# Minibinder variants against a Pedobacter DUF1292 protein

The target was a DUF1292 domain-containing protein from Pedobacter.

Target sequence: MFLYFLNSRPLPNKKADWMLSIKNRPMESFEIQLLEDHFKIEPLENGLYRILEGENKLGVIYAEADGDQVVWETQDELDYDFVQQIGELITEHNM

Starting binder sequence: NPITLDEFLDLLETAFDSAVEELKEMAEEGKSATDAFKLKDEYMSKVYSKANSEEMEEFANLLYNLLQQQVVPIIFKAKKKQ

Here is the predicted structure of the unmutated complex.
């Protein structure tokens, strides 16, 4: 999507378009739903994501490679299965 | 002459496109998640080595976040085809 549009329309300000695309897309917060619960996801630097429930900061998670698979990890005290489930929803959002 | 910001932003766009294409090829070939994350890091290492200002480093950080967001879905899509 990002580059497909470079050839199909004039770009009146290439630098401005780049800055908006890079700044807005990867750092925008978004909502996810796990069963009946709603969470806000705040992308941070270095591939980290903060999980919020309302105003409550639950913790920070990130993806890592473990051989042939991707695992989601945290340095916070969060349930392992919960972290994997949120990570899966983040992955679906980034598709 | 030092790289200009406009030249650096062009480099970022090229690096993004190249990294995504190689990640898709790796995933389709069945390469490991470790290899895919390593490739992402190799592209970012080259990008950071050319940044010569705080502004360039801030843009490199945004590219890093974008690539980090893309590596996992690319791996998942390739595995779902099997």
């Amino acid at each position: 999507m990002f580059l497909y549009f470079l050839n199909s329309r004039p770009l009146p300000n290439k630098k401005a378009d780049w800055m908006l695309s890079i700044k807005n897309r990867p750092m925008e917060s978004f909502e996810i739903q796990l069963l009946e619960d709603h969470f806000k996801i705040e992308p941070l630097e270095n591939g980290l994501y903060r999980i919020l429930e309302g105003e409550n900061k639950l913790g920070v998670i990130y993806a890592e490679a473990d051989g042939d698979q991707v695992v989601w990890e945290t340095q916070d005290e969060l349930d392992y299965d919960f972290v994997q489930q949120i990570g899966e929803l983040i992955t679906e959002h980034n598709m | 002459n030092p790289i200009t910001l406009d030249e650096f932003l062009d480099l970022l766009e090229t690096a993004f496109d190249s990294a995504v294409e190689e990640l898709k090829e790796m995933a389709e070939e069945g390469k490991s998640a470790t290899d895919a994350f390593k490739l992402k890091d190799e592209y970012m290492s080259k990008v950071y080595s050319k940044a010569n200002s705080e502004e360039m480093e801030e843009f490199a950080n945004l590219l890093y976040n974008l690539l980090q967001q893309q590596v996992v879905p690319i791996i998942f899509k390739a595995k779902k085809k099997q």

All structures and binding effects described here were predicted by computation, not measured in a laboratory.

1. The D17E variant, set against the starting design, was a roughly equivalent binder in the prediction. Position 17, in the binder's first helix, made no lasting contact with the target as either aspartate or glutamate, so lengthening the acidic side chain probably had little to alter. The starting design remained the baseline, the best design so far and the one on which each swap was made.

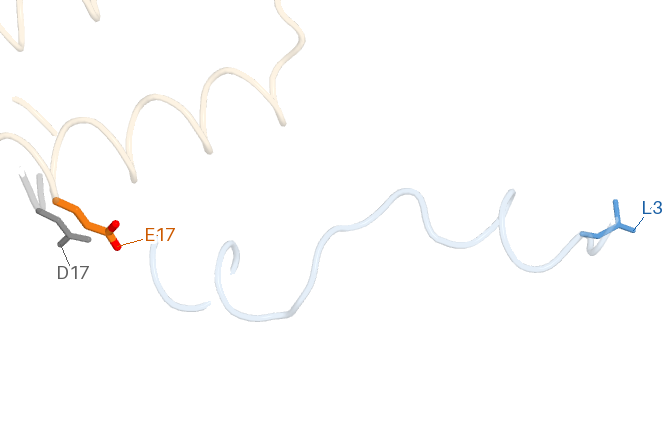
D17E near target L3, with the old side chain in gray, the new one in orange and target residues in blue. These views use one predicted model apiece and draw its polar contacts as dashes; the discussion ignores those that don't recur across predictions.

2. According to the structural model, F37H greatly decreased binding. In the baseline, F37 on the binder's second helix lay against the target strand at A63, E64 and A65. With histidine, the binder could not be placed reliably on the target. A smaller, more polar ring is probably a poor cover for the two alanines. The swap was dropped.

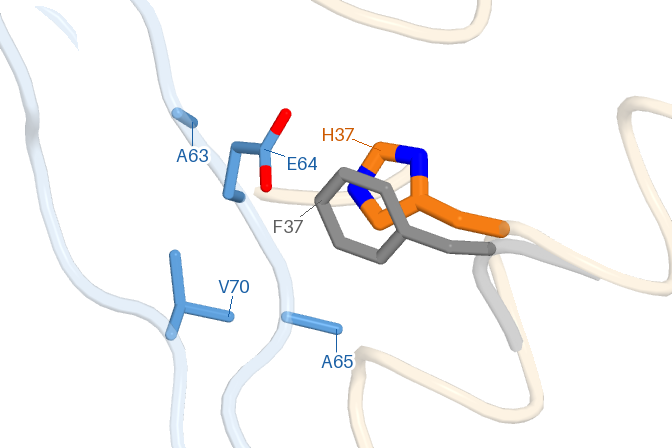
F37H, laid onto the baseline pose, with target A63, E64, A65 and V70.

3. Where Q69M was made, the binder's predicted affinity slipped. Binder Q69, in the third helix, rested against target P26 and hydrogen-bonded to its backbone. Methionine, which cannot donate that bond, only grazed target P26, Y49 and N94, and neighboring binder Q70 lost its hydrogen bond to the backbone of target N94. These losses plausibly explained the decline, and glutamine stayed.

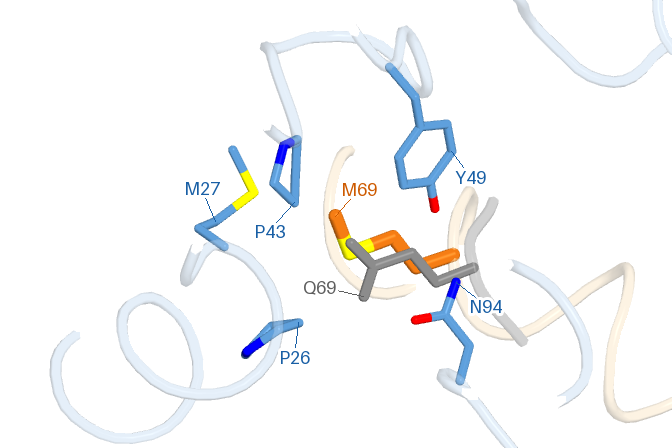
Binder Q69M among target P26, M27, P43, Y49 and N94.

4. The Q69R variant was a weaker predicted binder than the baseline. Arginine kept the hydrogen bond to the backbone of target P26 and added one to target N94, leaning on N94 instead of P26. The extra bond brought no net benefit, perhaps because a larger, charged group suited the site less well than a neutral amide. The baseline was unchanged.

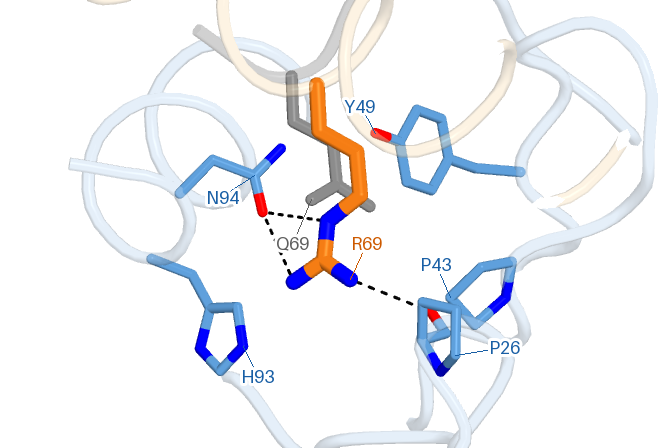
Binder Q69R with target P26, P43, Y49, H93 and N94.

5. In the structural model, L62V left binding essentially unaffected. L62, on the binder's third helix, touched I22 and K23 of a target helix, while valine touched M19 and K23. Trading one hydrophobic partner for another may have balanced out. The swap was not carried forward.

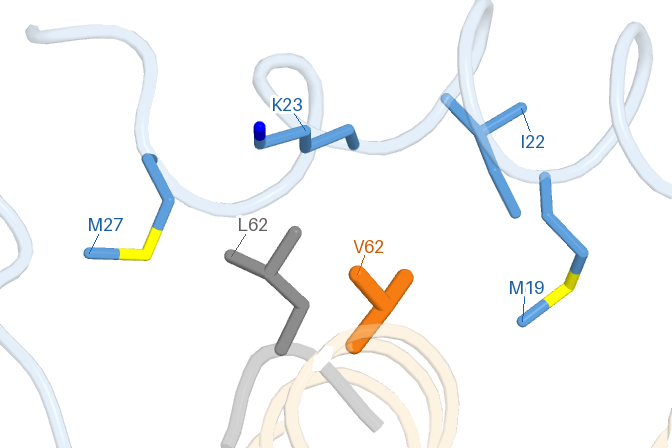
L62V beside target M19, I22, K23 and M27.

6. With F37M, predicted affinity fell steeply. No dependable bound arrangement emerged to replace the one in which binder F37 covered target A63, E64 and A65. Methionine is hydrophobic but flexible, and histidine is flat but polar, so the two variants together suggested that this strand favors a broad, nonpolar ring. F37 was retained.

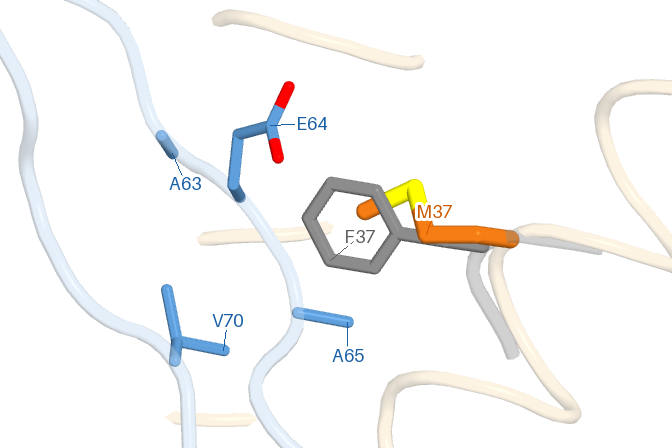
F37M, superimposed on the baseline pose, with target A63, E64, A65 and V70.

7. The V72W variant, compared with the baseline, was predicted to be a far weaker binder. V72, in the binder's third helix, nestled against target V70 and T91, whereas the tryptophan variant had no clear placement on the target. The indole was probably too bulky for a space that suited valine. The swap was discarded.

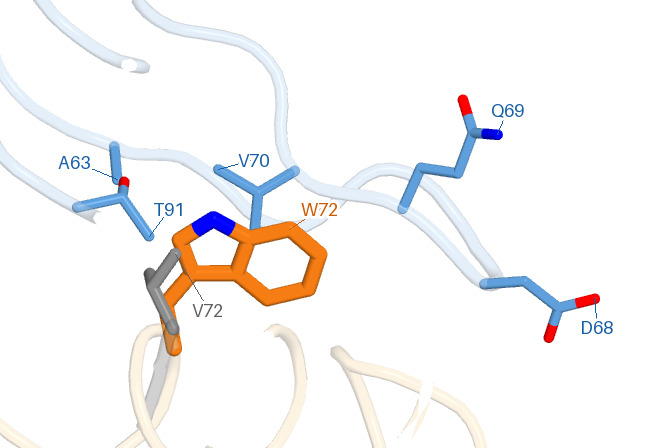
V72W with target A63, D68, Q69, V70 and T91.

8. According to the model, D6N left binding about the same. D6, early in the binder's first helix, only brushed target K15, and asparagine made no persistent contact. Binder F76 also lost its contact with target T91. The negative charge at this peripheral position seemed to contribute little, and the baseline stood.

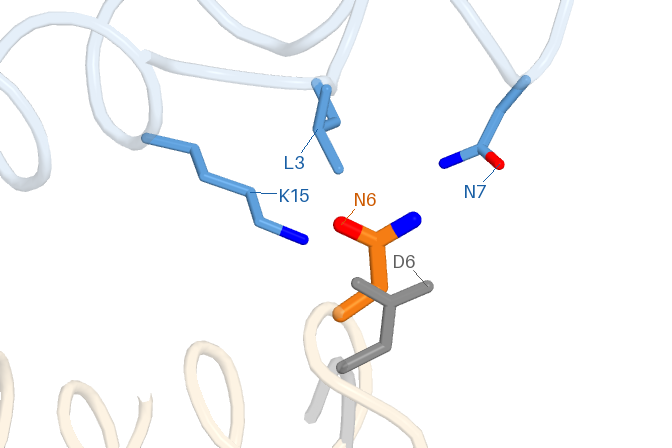
Binder D6N near target L3, N7 and K15.

9. Where V72I was made, computed affinity declined. Isoleucine made only glancing contact with target V70, no longer met T91, and the binder shifted on the target. Binder L12 gained contact with target M19, and binder N65 with target N46 and G47. However, binder Y64 and Q68 came away from target N46 and G47 respectively, and binder Q69 lost its hydrogen bond to target P26. As with tryptophan, added bulk seemed to be the problem, even at a single carbon. Valine stayed.

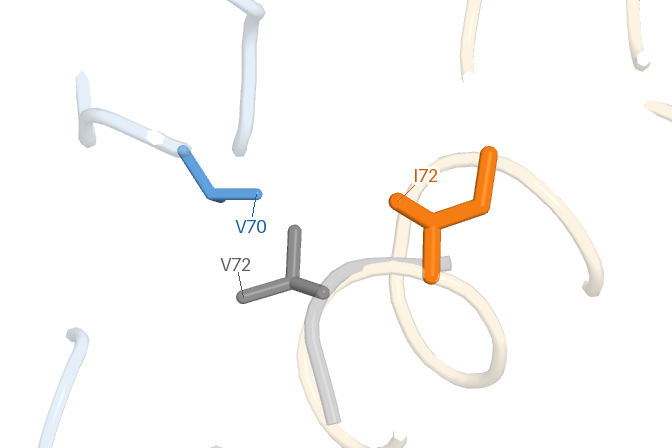
V72I beside target V70, with the old binder laid onto the new pose.

10. The Q69N variant was a much weaker predicted binder than the baseline, and its position on the target was uncertain. Asparagine has the same amide as glutamine on a side chain one carbon shorter. It may therefore have been unable to reach the backbone of target P26, to which binder Q69 was hydrogen-bonded. The swap was not kept.

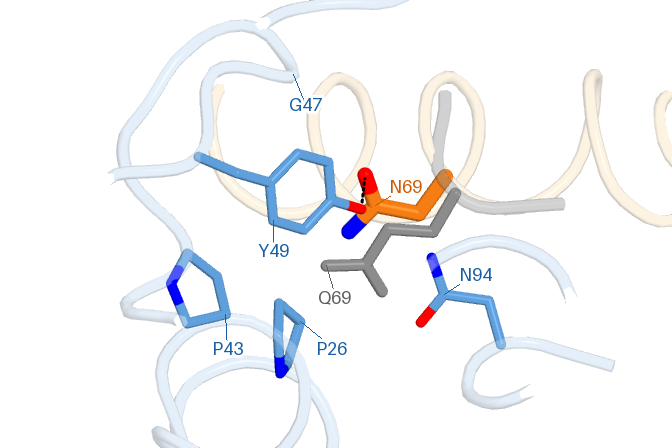
Binder Q69N with target P26, P43, G47, Y49 and N94.

11. In the structural model, Q69D sharply decreased binding, and no trustworthy complex was obtained. Aspartate is as short as asparagine and, when charged, cannot donate a hydrogen bond to the carbonyl of target P26. Both short replacements fared worse than methionine or arginine, suggesting that reach mattered here as well as bonding chemistry. The baseline kept its glutamine.

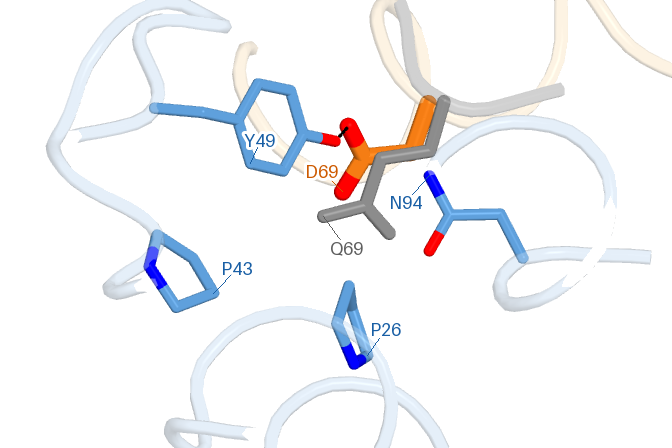
Binder Q69D with target P26, P43, Y49 and N94.

12. Where E13Q was made, the binder's predicted affinity climbed. E13, in the binder's first helix, lay against target W18 and hydrogen-bonded to it. Glutamine kept the contact without the bond, so the contacts alone did not explain the gain. One possibility is that a neutral amide costs less than a carboxylate to shield from water beside an aromatic ring. This variant became the baseline.

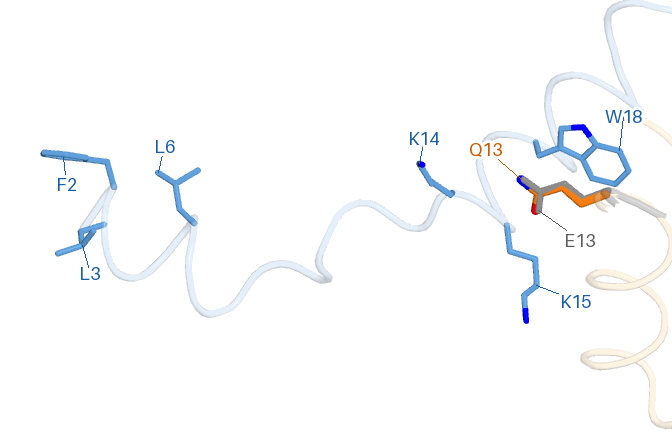
E13Q with target F2, L3, L6, K14, K15 and W18.

13. The A33N variant, set against the new baseline, was a far weaker binder in the prediction. A33, at the start of the binder's second helix, was tucked against target A65, D68 and Q69, with a main-chain hydrogen bond to the backbone of target G67. With asparagine, the model settled on no convincing complex. Such a close approach of two backbones probably leaves little room for a larger, polar side chain. Alanine was retained.

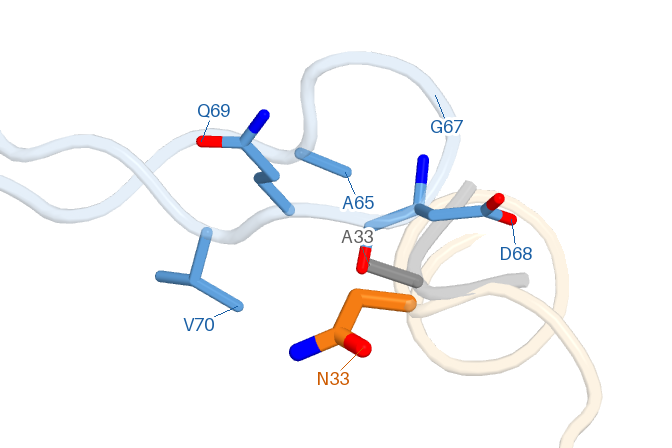
A33N, laid onto the baseline pose, with target A65, G67, D68, Q69 and V70.

14. According to the model, K79R made little difference to binding. K79, toward the end of the binder's third helix, only skimmed target D68, while arginine hydrogen-bonded to that residue's backbone. Binder F76 gained contact with target V70, and binder A33 lost contact with target Q69. These changes may have offset one another, and the swap was not adopted.

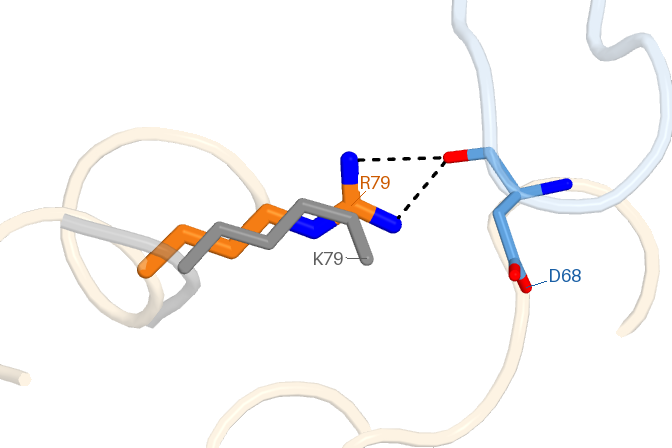
K79R beside target D68.

15. With K77L, predicted affinity rose. K77, in the binder's third helix, had scarcely met target M95, whereas leucine sat snugly against it. Giving the methionine a nonpolar partner probably accounted for the gain, although binder F59 lost contact with target M19 and binder F76 with target T91. The baseline became E13Q+K77L.

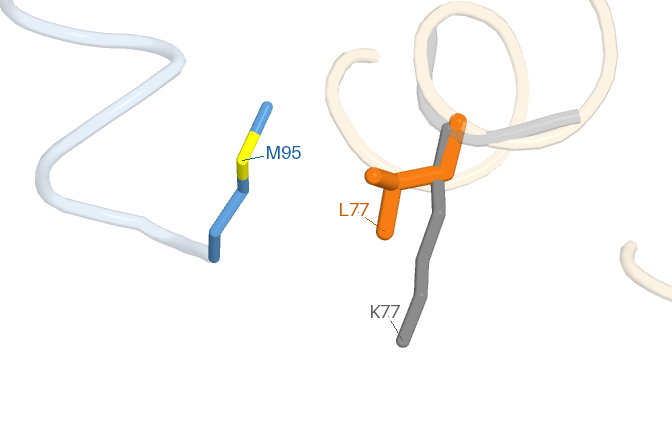
K77L beside target M95.

16. The L62V variant, set against the E13Q+K77L baseline, was predicted to be a far weaker binder. Here binder L62 contacted target I22 and M27, and valine again met M19 and K23. Binder F59 and F76 regained target M19 and T91 respectively, but binder N65 lost its hydrogen bonds to the backbone of target L44 and G47. That loss may explain why a swap that was neutral in the starting design was costly in this one. Leucine stayed.

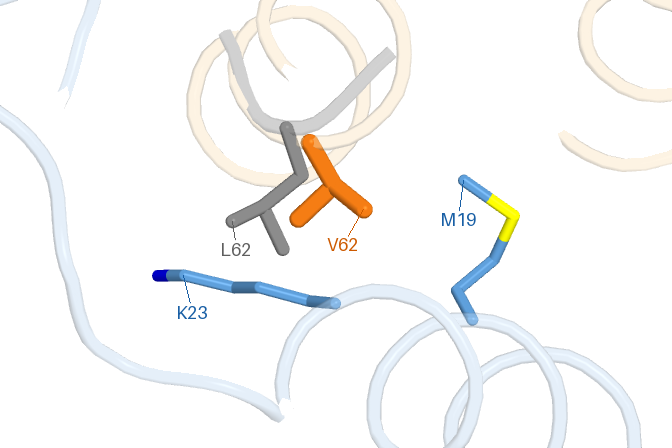
L62V with target M19 and K23, the old binder laid onto the new pose.

17. In the structural model, N65Q strongly decreased binding. N65, on the binder's third helix, touched target M27 and hydrogen-bonded to the backbone of target L44, N46 and G47. Glutamine kept all of these except the N46 bond and added contact with target E45, while binder F59 regained target M19. The longer side chain may have fitted the target loop awkwardly, but such modest changes did not fully explain so large a drop. The swap was rejected.

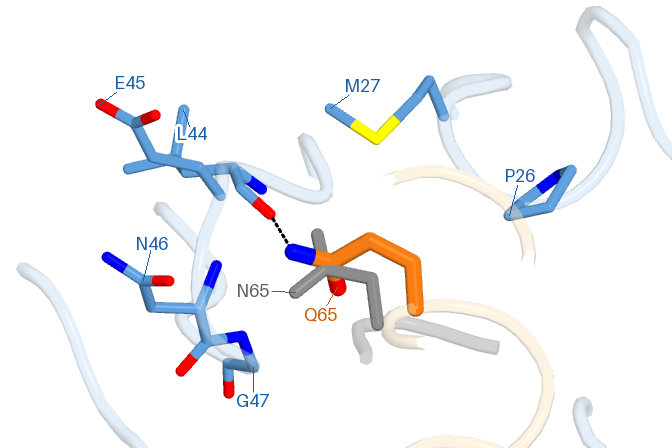
N65Q with target P26, M27, L44, E45, N46 and G47.

18. Where Q69N was made on the E13Q+K77L baseline, predicted affinity dropped sharply. Binder Q69 had contacted target P26 and N94 and bonded to the P26 backbone, and shortening it again left the bound arrangement unresolved. The apparent need for reach thus held in both backgrounds, and the baseline did not change.

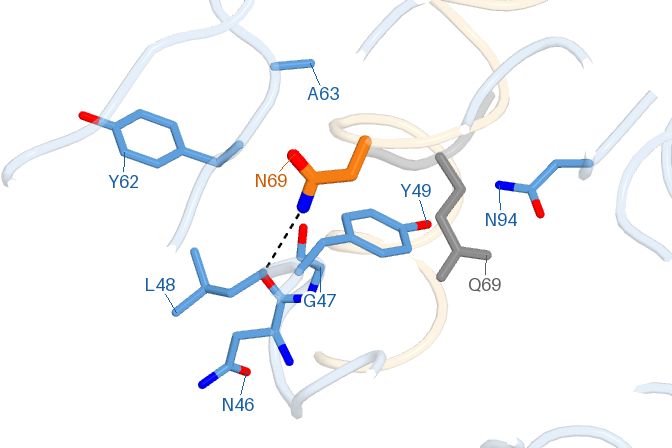
Binder Q69N with target N46, G47, L48, Y49, Y62, A63 and N94.

The best design overall was E13Q+K77L, which was predicted to bind far better than the starting design and had a confidently modelled interface.

Final binder sequence: NPITLDEFLDLLQTAFDSAVEELKEMAEEGKSATDAFKLKDEYMSKVYSKANSEEMEEFANLLYNLLQQQVVPIIFLAKKKQ

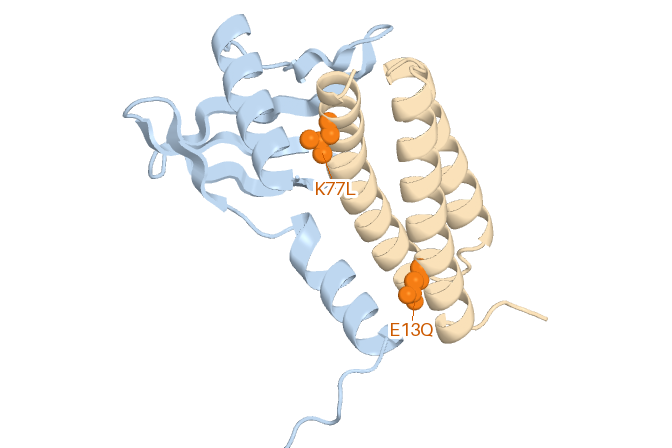
The final complex, with the target in pale blue, the binder in pale orange and the E13Q+K77L side chains as orange spheres.

Against this target, the predictions favored a binder whose third helix carried most of the interface, with neutral amides of particular lengths bonding to the target's backbone. Asparagine was preferred at binder position 65, facing target L44, N46 and G47, and glutamine at binder position 69, facing target P26. Exchanging either amide for the other was very costly. The same helix did best with a compact valine at 72 against target V70 and T91, and with leucine at 62 against target I22 and M27. On the second helix, the predictions favored a small alanine at 33 beside the target's G67 loop and a phenylalanine at 37 over the adjoining strand.

Both predicted gains came from replacing a charged binder residue next to a hydrophobic target side chain: neutral glutamine at 13 beside W18, and nonpolar leucine at 77 beside M95. Conservative swaps at the peripheral binder positions 6, 17 and 79 changed little. The predictions argued against added bulk at binder positions 33 and 72, a polar ring or flexible chain at 37, a longer amide at 65, and a shorter, charged or nonpolar residue at 69. They also disfavored valine at 62 once E13Q+K77L was in place, so a swap tolerated in one background is worth rechecking in the next.